Q: The target is a HigA family addiction module antidote protein from Acidobacteriota: MLFNPSHPGEVLKDYLGDMTVKEAARRLGVTRSNLSRILNGRAGISAAMSMRLAKAMPYTSPEFWLKMQLNYDLSKAQKSRQPKIKPFPARPHKELASASI

The starting antibody Fv, numbered sequentially along each chain, is: VH: QVQLLESGGKLVKPGGSLRLSCAASGFTFSDYKMIWIRQAPGKGLEWISYIDPDGDRKIYADSLMGRFTISRDNAKNSLYLQMNSLRTEDTAVYYCARQSLSLILGYQLALRIDHWGQGTLVTVSS VL: DIVMTQSPLSLPVTPGEPASISCRSSQSLLLGGVFFGPEWYLQKPGQSPQLLIYLTSNRYSGVPDRFSGSGSGTDFTLKISRVEAEDAGVYYCMQSMLHPYTFGGGTKVEIK

Modelled complex:
Amino acid sequence: MLFNPSHPGEVLKDYLGDMTVKEAARRLGVTRSNLSRILNGRAGISAAMSMRLAKAMPYTSPEFWLKMQLNYDLSKAQKSRQPKIKPFPARPHKELASASI
Amino acid sequence: QVQLLESGGKLVKPGGSLRLSCAASGFTFSDYKMIWIRQAPGKGLEWISYIDPDGDRKIYADSLMGRFTISRDNAKNSLYLQMNSLRTEDTAVYYCARQSLSLILGYQLALRIDHWGQGTLVTVSS
Amino acid sequence: DIVMTQSPLSLPVTPGEPASISCRSSQSLLLGGVFFGPEWYLQKPGQSPQLLIYLTSNRYSGVPDRFSGSGSGTDFTLKISRVEAEDAGVYYCMQSMLHPYTFGGGTKVEIK
Repeated sequence: MLFNPSHPGEVLKDYLGDMTVKEAARRLGVTRSNLSRILNGRAGISAAMSMRLAKAMPYTSPEFWLKMQLNYDLSKAQKSRQPKIKPFPARPHKELASASI
Repeated sequence: QVQLLESGGKLVKPGGSLRLSCAASGFTFSDYKMIWIRQAPGKGLEWISYIDPDGDRKIYADSLMGRFTISRDNAKNSLYLQMNSLRTEDTAVYYCARQSLSLILGYQLALRIDHWGQGTLVTVSS
Repeated sequence: DIVMTQSPLSLPVTPGEPASISCRSSQSLLLGGVFFGPEWYLQKPGQSPQLLIYLTSNRYSGVPDRFSGSGSGTDFTLKISRVEAEDAGVYYCMQSMLHPYTFGGGTKVEIK
């Protein structure tokens, strides 16, 4: 994964081409405000939106959109200050897996 | 022990029709996207059609426009390909395949065609 | 459609020697900071294809570590560090970014 990925809304904007935000929102069954926030990087592509986008643009898939969103969200989270969290106490997963297998 | 078994391939004349079946076992069929892939004799692989788990979304390669129809019956764990207006160029081994999506290294979604049937031969000839 | 171009078409290899197979996509498989493939499949003589590598470099379960995948953008490579007799067959790359998914033309690996 690239360290500083573009927001997936930029890819969506490119794929919309000359279609207006108003017309795209109408065809997708969402508000213009909701779509505009995605296109401007102020909101993410949800699972529900990915399903709508894949239906509207069948050469894409829900996974196509969600992969880009996941990468963006994780990249941004990794750049933020992280709380200090200790690992949970060790479980005998190795012993149980060995005994089970 | 995922198993996919195609059937129905035979010799047909140009312009004819044929329905292929694929019987699935060893997994929850209704959870998976399913694919048809074909291979003409001595040639490479061609992805031809895909169907979502619930059958709602179907995608076809452009070369098949209107002639083939993918379907599934989740109660029977079966995938189908209805082929109409057959041409000699449709001569191929037809594979049924399962598409899976897995998460690797904690966050990467990876698409895989991880199980293929043995194939069924369709021959279109006068 | 994204065109996948493989080279060479045929690759005779002496057992124990390395092999390298090239695959080029007509457009980048890196989009939005994400890799979308390719996948690599092997079709041994008389068999259906089997998955070797997915998402450019990840070996599928049971695939020996002599197989490795690499590349980015439009240029991808499958390497076999030491070819064995059982590796004979036709190798295909596939892009899984946009429908229709498309395969390369194949590379036939023959053991000399």

A: Every structure and binding outcome here comes from computation, not experiment.

Q: The first variant puts asparagine in place of heavy-chain Asp52, which lacks steady contact, and phenylalanine and lysine in place of light-chain Gly33 and Val34. The glycine's backbone hydrogen-bonds to target Leu2 and Asn71; the valine rests against target Lys67, Met68 and Asn71. Does binding go down?

A: Yes, predicted binding falls sharply. No reliable pose emerges to explain why.

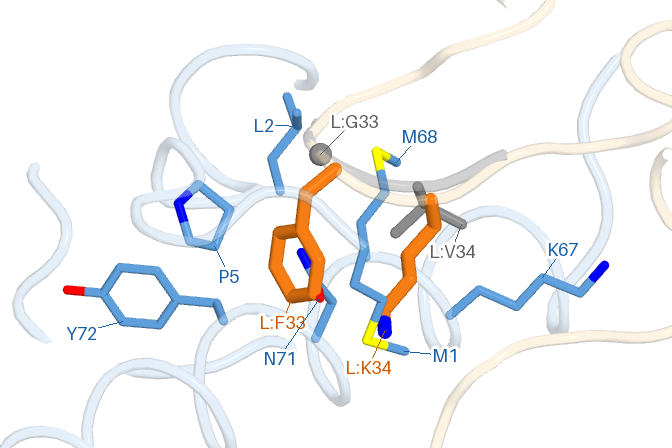
Light-chain Lys34 and Phe33 overlaid on the earlier pose near target Leu2, Met68 and Asn71, with old side chains gray, new ones orange and target residues blue. In every panel, a dashed line is a polar contact in that particular model; some don't hold up in repeat predictions, and the text doesn't count them.

Q: Take aspartate in place of heavy-chain Gln108, and proline and glutamine in place of light-chain Leu31 and Phe35. The leucine contacts target Val11, Phe64 and Met68; the others graze target Met1. Is this variant stronger?

A: Yes, it is predicted stronger and becomes the working design. The aspartate forms a salt bridge with target Lys67 and a hydrogen bond with target Asn71. The proline only brushes the target, while light-chain Gln35 and Gly32 gain backbone hydrogen bonds to target Lys67 and Ser6, respectively. Charge pairing plausibly helps, though no mutation is isolated.

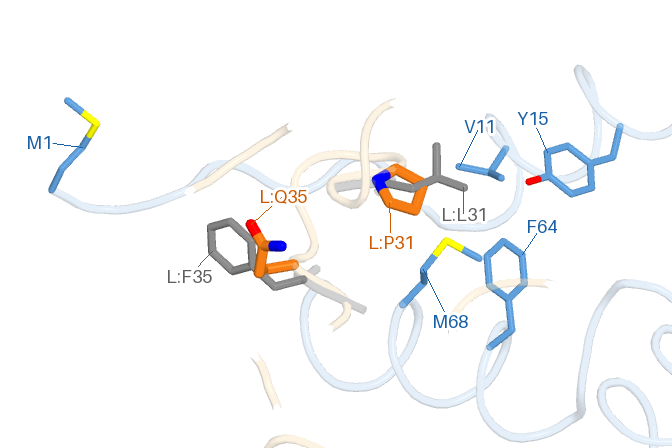
Light-chain Pro31 and Gln35, with target Met1, Phe64 and Met68.

Q: Consider tryptophan in place of heavy-chain Tyr107, which contacts target Leu74, and valine, serine and glycine in place of light-chain Gly33, Val34 and Leu98. The old glycine grazes target Pro5, the valine meets the target's Lys67 helix, and the leucine covers target Tyr59, Thr60 and Phe64. Is less affinity retained?

A: Yes, far less is predicted, with no dependable pose. Stripping two hydrophobic contacts may be responsible.

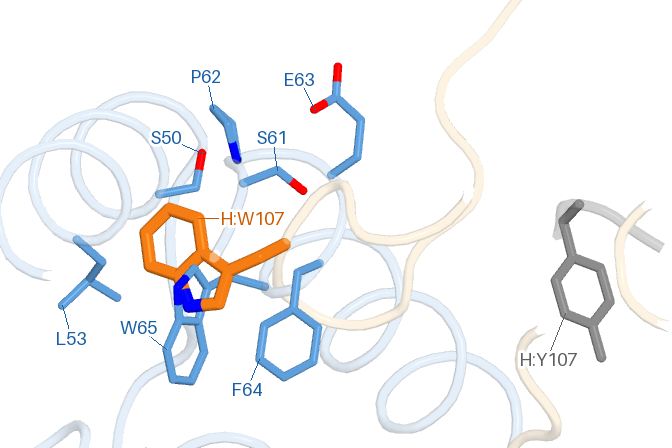
Heavy-chain Trp107 overlaid on the earlier pose, with target Pro62, Glu63 and Phe64.

Q: Next come tyrosine and valine in place of heavy-chain Arg57 and Leu109, and tyrosine and phenylalanine in place of light-chain Gly32 and His99. The leucine contacts target Leu66 and Lys67. The others hydrogen-bond to target backbone: arginine at Ala54, Pro58 and Thr60, glycine at Ser6, histidine at Pro58 and Tyr59. Does binding drop?

A: Yes, modelled binding drops. Most backbone bonds survive, and light-chain Tyr32 adds contacts including target Asp14 and Tyr15, so the contacts leave the loss unexplained.

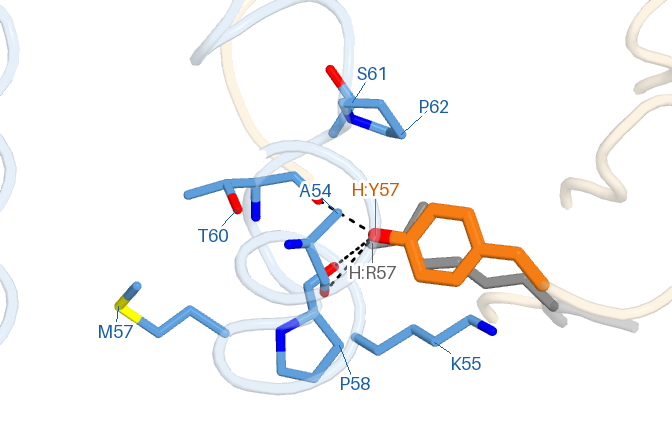
Heavy-chain Tyr57, with target Ala54, Lys55 and Pro58.

Q: What about tryptophan in place of heavy-chain Arg57, and tyrosine and valine in place of light-chain Pro31 and Gly32? The proline skims target Phe64 and Met68; the others bond to target backbone. Is this a stronger binder?

A: No, it is predicted weaker, and its placement is uncertain. The larger side chains may fit poorly.

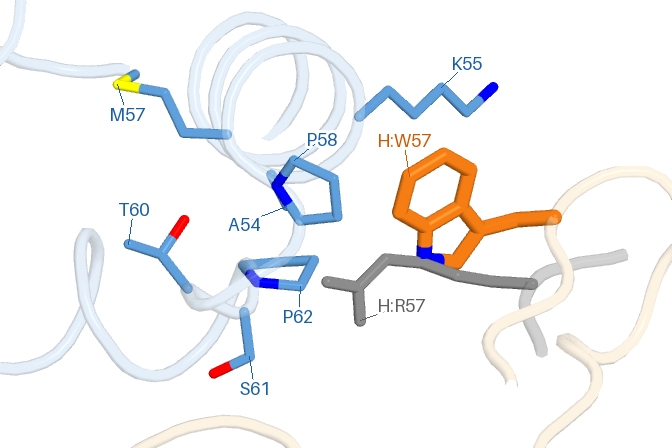
Heavy-chain Trp57, with target Ala54, Pro58 and Thr60.

Q: With glycine in place of heavy-chain Arg57, which bonds to target backbone, and tyrosine in place of light-chain Leu98, against target Tyr59 and Phe64, does less affinity remain?

A: Yes, less is expected. No trustworthy pose results, but glycine cannot supply arginine's side-chain hydrogen bonds, which may matter.

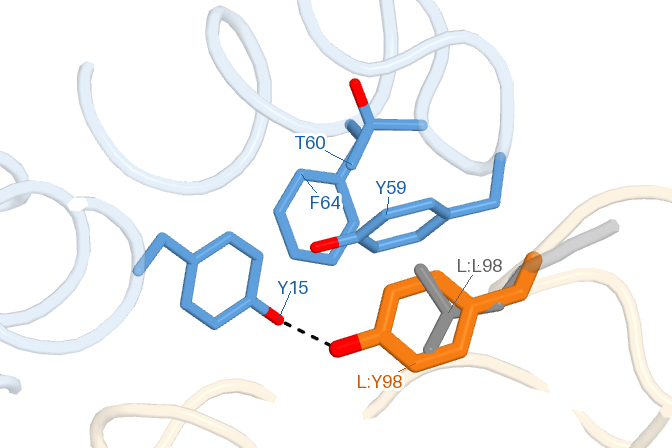
Light-chain Tyr98, with target Tyr59, Thr60 and Phe64.

Q: Heavy-chain Asp56 pairs with target Lys55, and heavy-chain Leu109 lies against target Leu66 and Lys67. With tryptophan and aspartate in their respective places, does binding fall?

A: Yes, steeply in the prediction, with no settled pose. Losing a salt bridge and putting charge at a hydrophobic contact could both hurt.

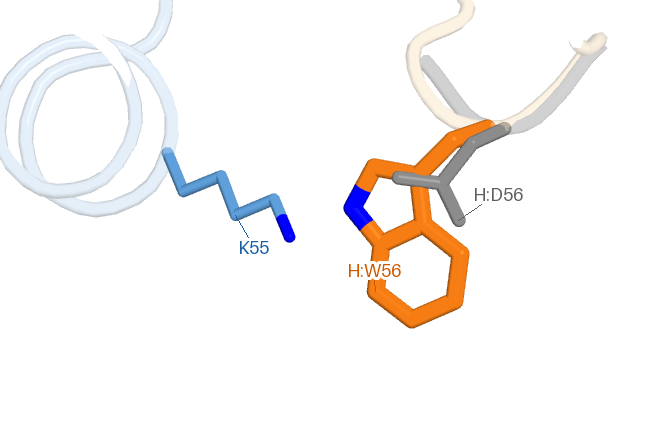
Heavy-chain Trp56 overlaid on the earlier pose, with target Lys55.

Q: Take tyrosine in place of heavy-chain Arg112, which has no steady contact, and phenylalanine in place of light-chain His99, bonded to target Pro58 and Tyr59. Is this variant stronger?

A: Yes, it is computed to be stronger and becomes the working design. The phenylalanine keeps the packing and backbone bond with target Tyr59 but loses the bond to target Pro58; the tyrosine makes no lasting contact. These contacts do not explain the gain.

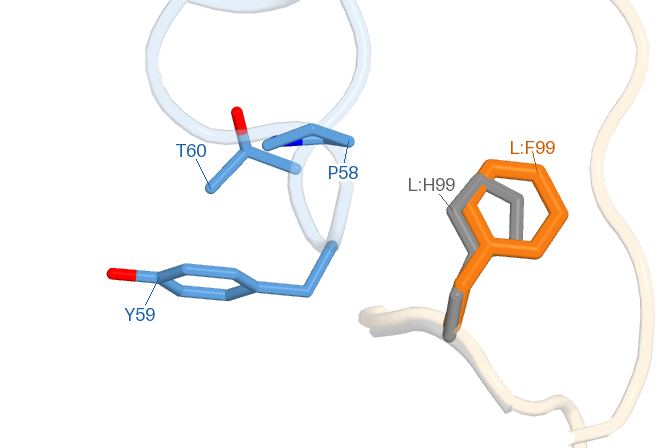
Light-chain Phe99, with target Pro58, Tyr59 and Thr60.

Q: Now serine, arginine, phenylalanine and histidine go in place of light-chain Leu30, Val34, Gln35 and Phe99. The leucine lacks steady contact, the valine and glutamine meet the target's Lys67 helix, and the old phenylalanine meets target Tyr59. Is less affinity retained?

A: Yes, far less is predicted, without a credible pose. Arginine may be repelled by target Lys67.

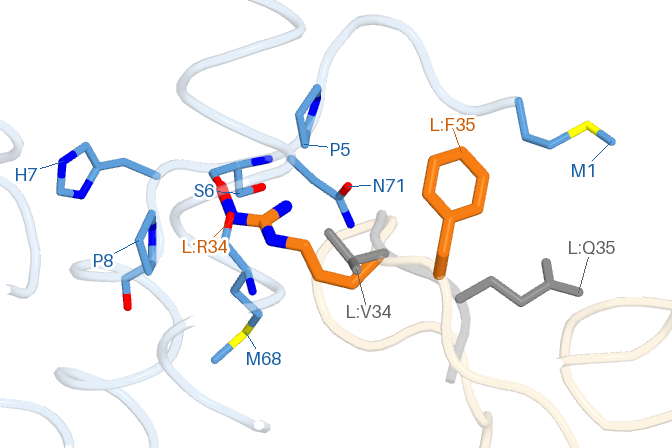
Light-chain Arg34 and Phe35, with target Pro5, Met68 and Asn71.

Q: With isoleucine in place of heavy-chain Arg57 and histidine in place of light-chain Gly32, both bonded to target backbone, does binding decline?

A: Yes, modelled binding declines greatly. The histidine adds hydrogen bonds to target Ser6 and Asp14, but the isoleucine holds nothing steadily, and light-chain Pro31 loses its packing against target Phe64. Losing arginine's bonds probably contributes.

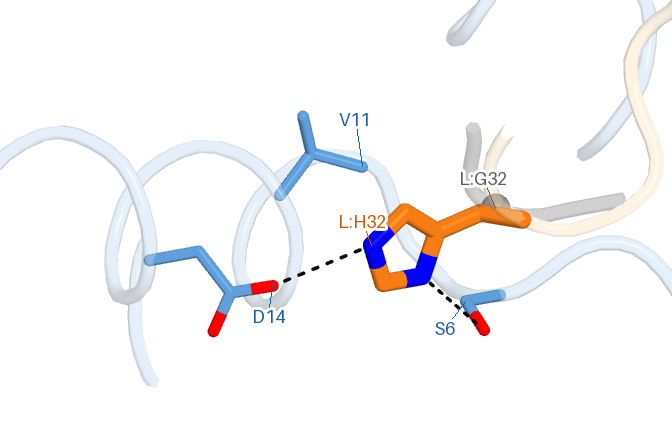
Light-chain His32, with target Ser6, Val11 and Asp14.

Q: Consider phenylalanine and tyrosine in place of heavy-chain Tyr107 and Leu111, which contact target Leu74 and Glu63 respectively, and proline in place of light-chain Val34, on the target's Lys67 helix. Is binding stronger?

A: No, it is predicted much weaker. Packing persists and the new tyrosine hydrogen-bonds to target Glu63, while heavy-chain Asp108 loses its bond to target Asn71. That hardly explains so large a loss.

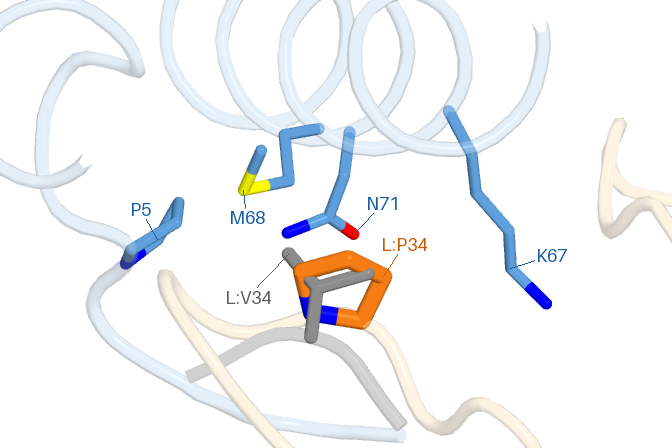
Light-chain Pro34, with target Lys67, Met68 and Asn71.

Q: Suppose asparagines go in place of heavy-chain Asp52 and Leu105, and phenylalanine and aspartate in place of light-chain Leu30 and Ser96. None of the old residues touches the target steadily. Does less affinity remain?

A: No, it holds more predicted affinity and becomes the working design. The phenylalanine reaches target Leu2, and heavy-chain Tyr107 gains target Met1. Hydrophobic packing at the target's N-terminus may help, though the other mutations could contribute without contact.

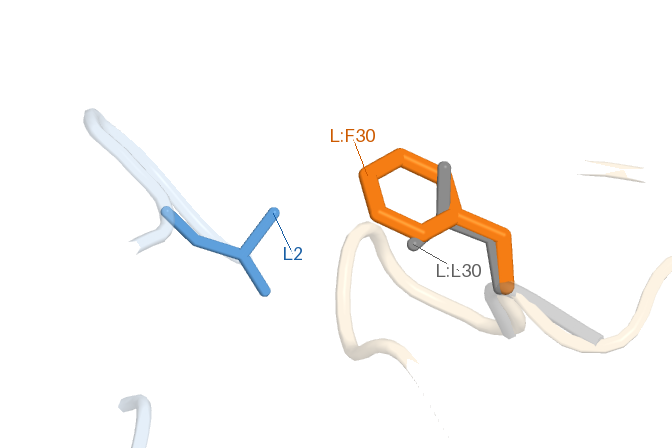
Light-chain Phe30, with target Leu2.

Q: Next are leucine and glutamate in place of heavy-chain Arg57 and Leu111, and leucine and histidine in place of light-chain Pro31 and Phe99. In order, the old residues touch the target's backbone, Glu63 (lightly), Phe64 and Tyr59. Does binding go down?

A: Yes, predicted binding goes down. The pose shifts, arginine's bonds vanish, and heavy-chain Asp108 loses target Lys67 and Asn71. The glutamate pairs with that lysine but sits near target Glu63, where repulsion is likely.

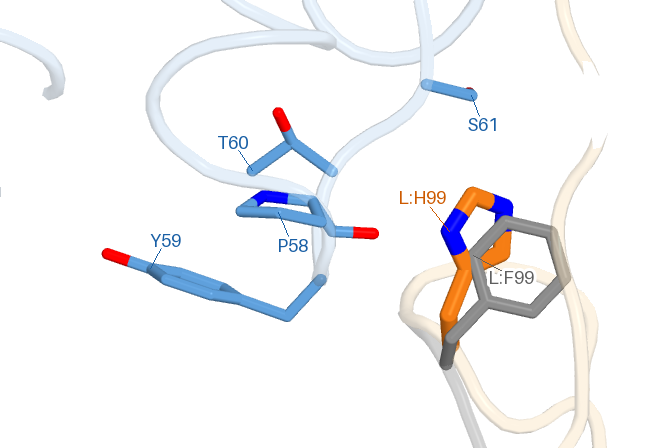
Light-chain His99, with target Pro58, Tyr59 and Ser61.

Q: Take alanine and aspartate in place of heavy-chain Leu103 and Leu111, which graze target Leu70 and Glu63, and valine and methionine in place of light-chain Leu98 and Phe99, both against target Tyr59. Is this variant stronger?

A: No, it is modelled as far weaker. The aspartate approaches the like-charged target Glu63, the valine scarcely reaches the target, and heavy-chain Asp108 loses its salt bridge and hydrogen bond. Repulsion and looser packing may combine.

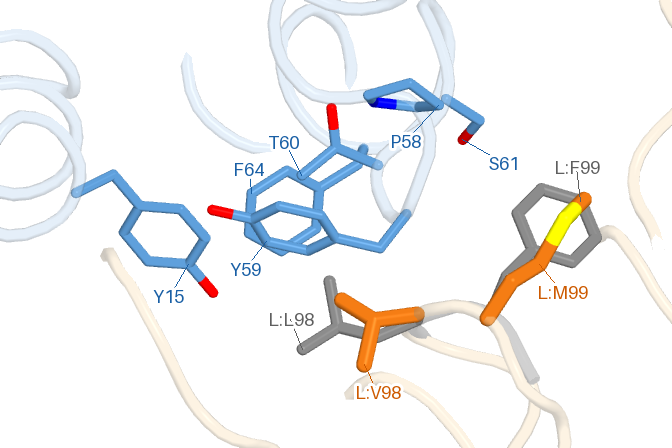
Light-chain Val98 and Met99, with target Tyr15, Tyr59 and Phe64.

Q: What about leucine, phenylalanine, phenylalanine and histidine in place of light-chain Val34, Gln35, Tyr60 and Phe99? The first two meet the target's Lys67 helix, the third has no stable contact, and the fourth meets target Tyr59. Is less affinity retained?

A: Yes, much less is expected. Local contacts survive and the leucine adds target Leu2, but heavy-chain Asp108 loses target Asn71. The size of the drop remains unexplained.

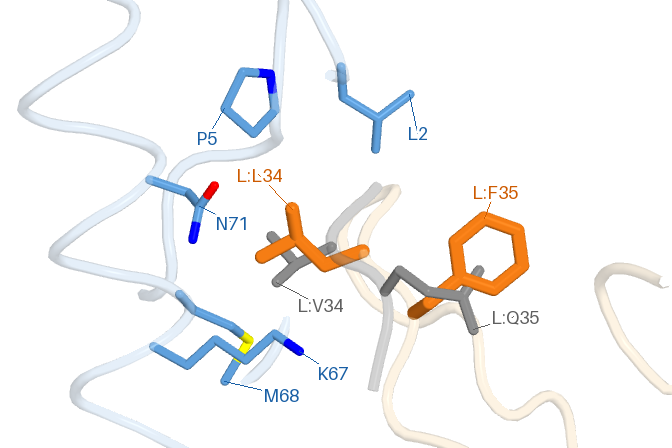
Light-chain Leu34 and Phe35, with target Leu2, Lys67 and Asn71.

Q: Now threonine goes in place of heavy-chain Arg57, bonded to target backbone, and tryptophan and serine in place of light-chain Gln35 and Phe99, which contact target Lys67 and Tyr59. Does binding fall?

A: Yes, computed binding falls. Both light-chain backbone bonds persist, but serine does not pack against target Tyr59, threonine finds no steady partner, and heavy-chain Leu101 leaves target Glu63. Any of these losses could matter.

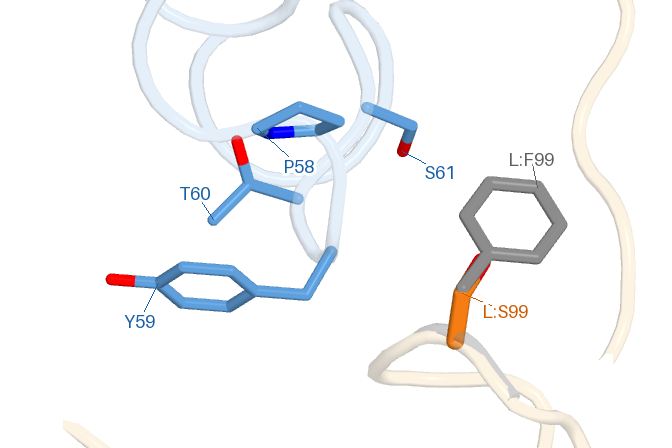
Light-chain Ser99, with target Pro58 and Tyr59.

Q: Consider isoleucine and phenylalanine in place of heavy-chain Leu101 and Tyr107, and aspartate and glutamine in place of light-chain Val34 and Leu98. The heavy-chain pair contacts target Glu63, Met1 and Leu74; the light-chain pair covers the target's Lys67 helix and Tyr59 loop. Is binding stronger?

A: No, it is predicted far weaker. The pose shifts, and the mutated positions lose packing against target Met1, Thr60, Phe64 and Lys67. Polar side chains probably suit these light-chain sites poorly.

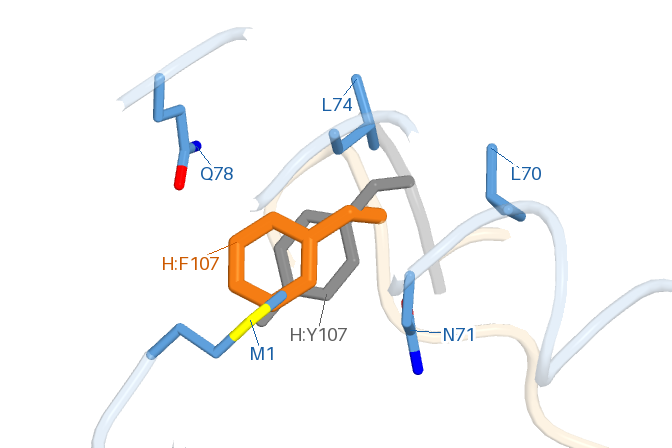
Heavy-chain Phe107, with target Met1 and Leu74.

Q: With valine in place of heavy-chain Leu103, which brushes target Leu70, and arginine in place of light-chain Leu98, against target Tyr59, Thr60 and Phe64, does less affinity remain?

A: Yes, far less is predicted. The valine has no steady contact. The arginine hydrogen-bonds to target Tyr15 but gives up target Thr60 and Phe64, apparently a poor exchange.

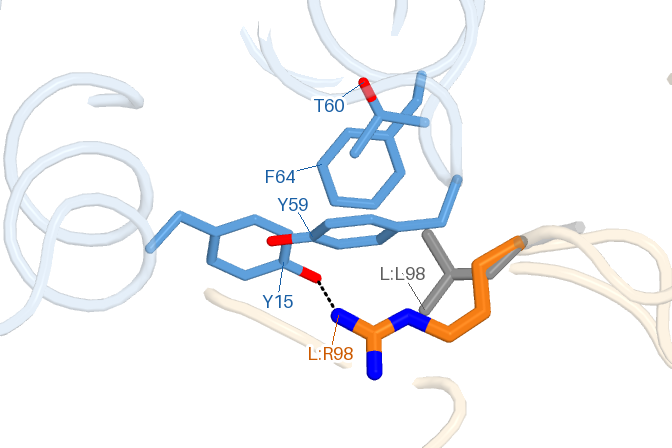
Light-chain Arg98, with target Tyr15, Tyr59 and Phe64.

Q: Which design is best overall?

A: The working design that introduces light-chain Phe30, retaining both earlier sets of accepted mutations. It is predicted to bind far better than the start, with a moderately confident interface: VH: QVQLLESGGKLVKPGGSLRLSCAASGFTFSDYKMIWIRQAPGKGLEWISYINPDGDRKIYADSLMGRFTISRDNAKNSLYLQMNSLRTEDTAVYYCARQSLSLINGYDLALYIDHWGQGTLVTVSS VL: DIVMTQSPLSLPVTPGEPASISCRSSQSLFPGGVQFGPEWYLQKPGQSPQLLIYLTSNRYSGVPDRFSGSGSGTDFTLKISRVEAEDAGVYYCMQDMLFPYTFGGGTKVEIK

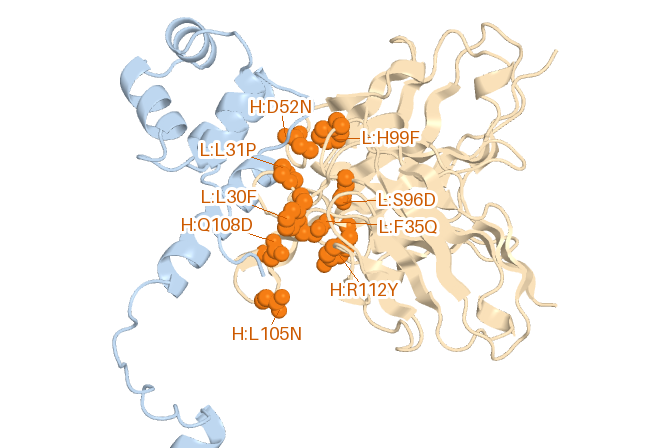
The whole final complex, target pale blue and binder pale orange, with side chains that differ from the start as orange spheres.

Q: What does this target want from a binder?

A: Mutations come in groups, so individual preferences are inferred. The predictions favor hydrophobic light-chain cover: Val34 and Phe36 on target Lys67 and Met68; light-chain Pro31, Met97 and Leu98 around target Phe64; and light-chain Phe99 and Phe30 on target Tyr59 and Leu2, respectively.

On the heavy chain, they favor complementary charges, with Lys33 facing target Glu63 and Asp108 facing target Lys67. Heavy-chain Arg57 supplies hydrogen bonds to target backbone, while heavy-chain Leu101, Tyr107 and Leu109 pack along the helix.

They disfavor variants with an acidic heavy-chain residue 111 beside target Glu63, and every tested variant replacing heavy-chain Arg57, light-chain Val34 or light-chain Leu98, or enlarging light-chain Gly32 or Gly33.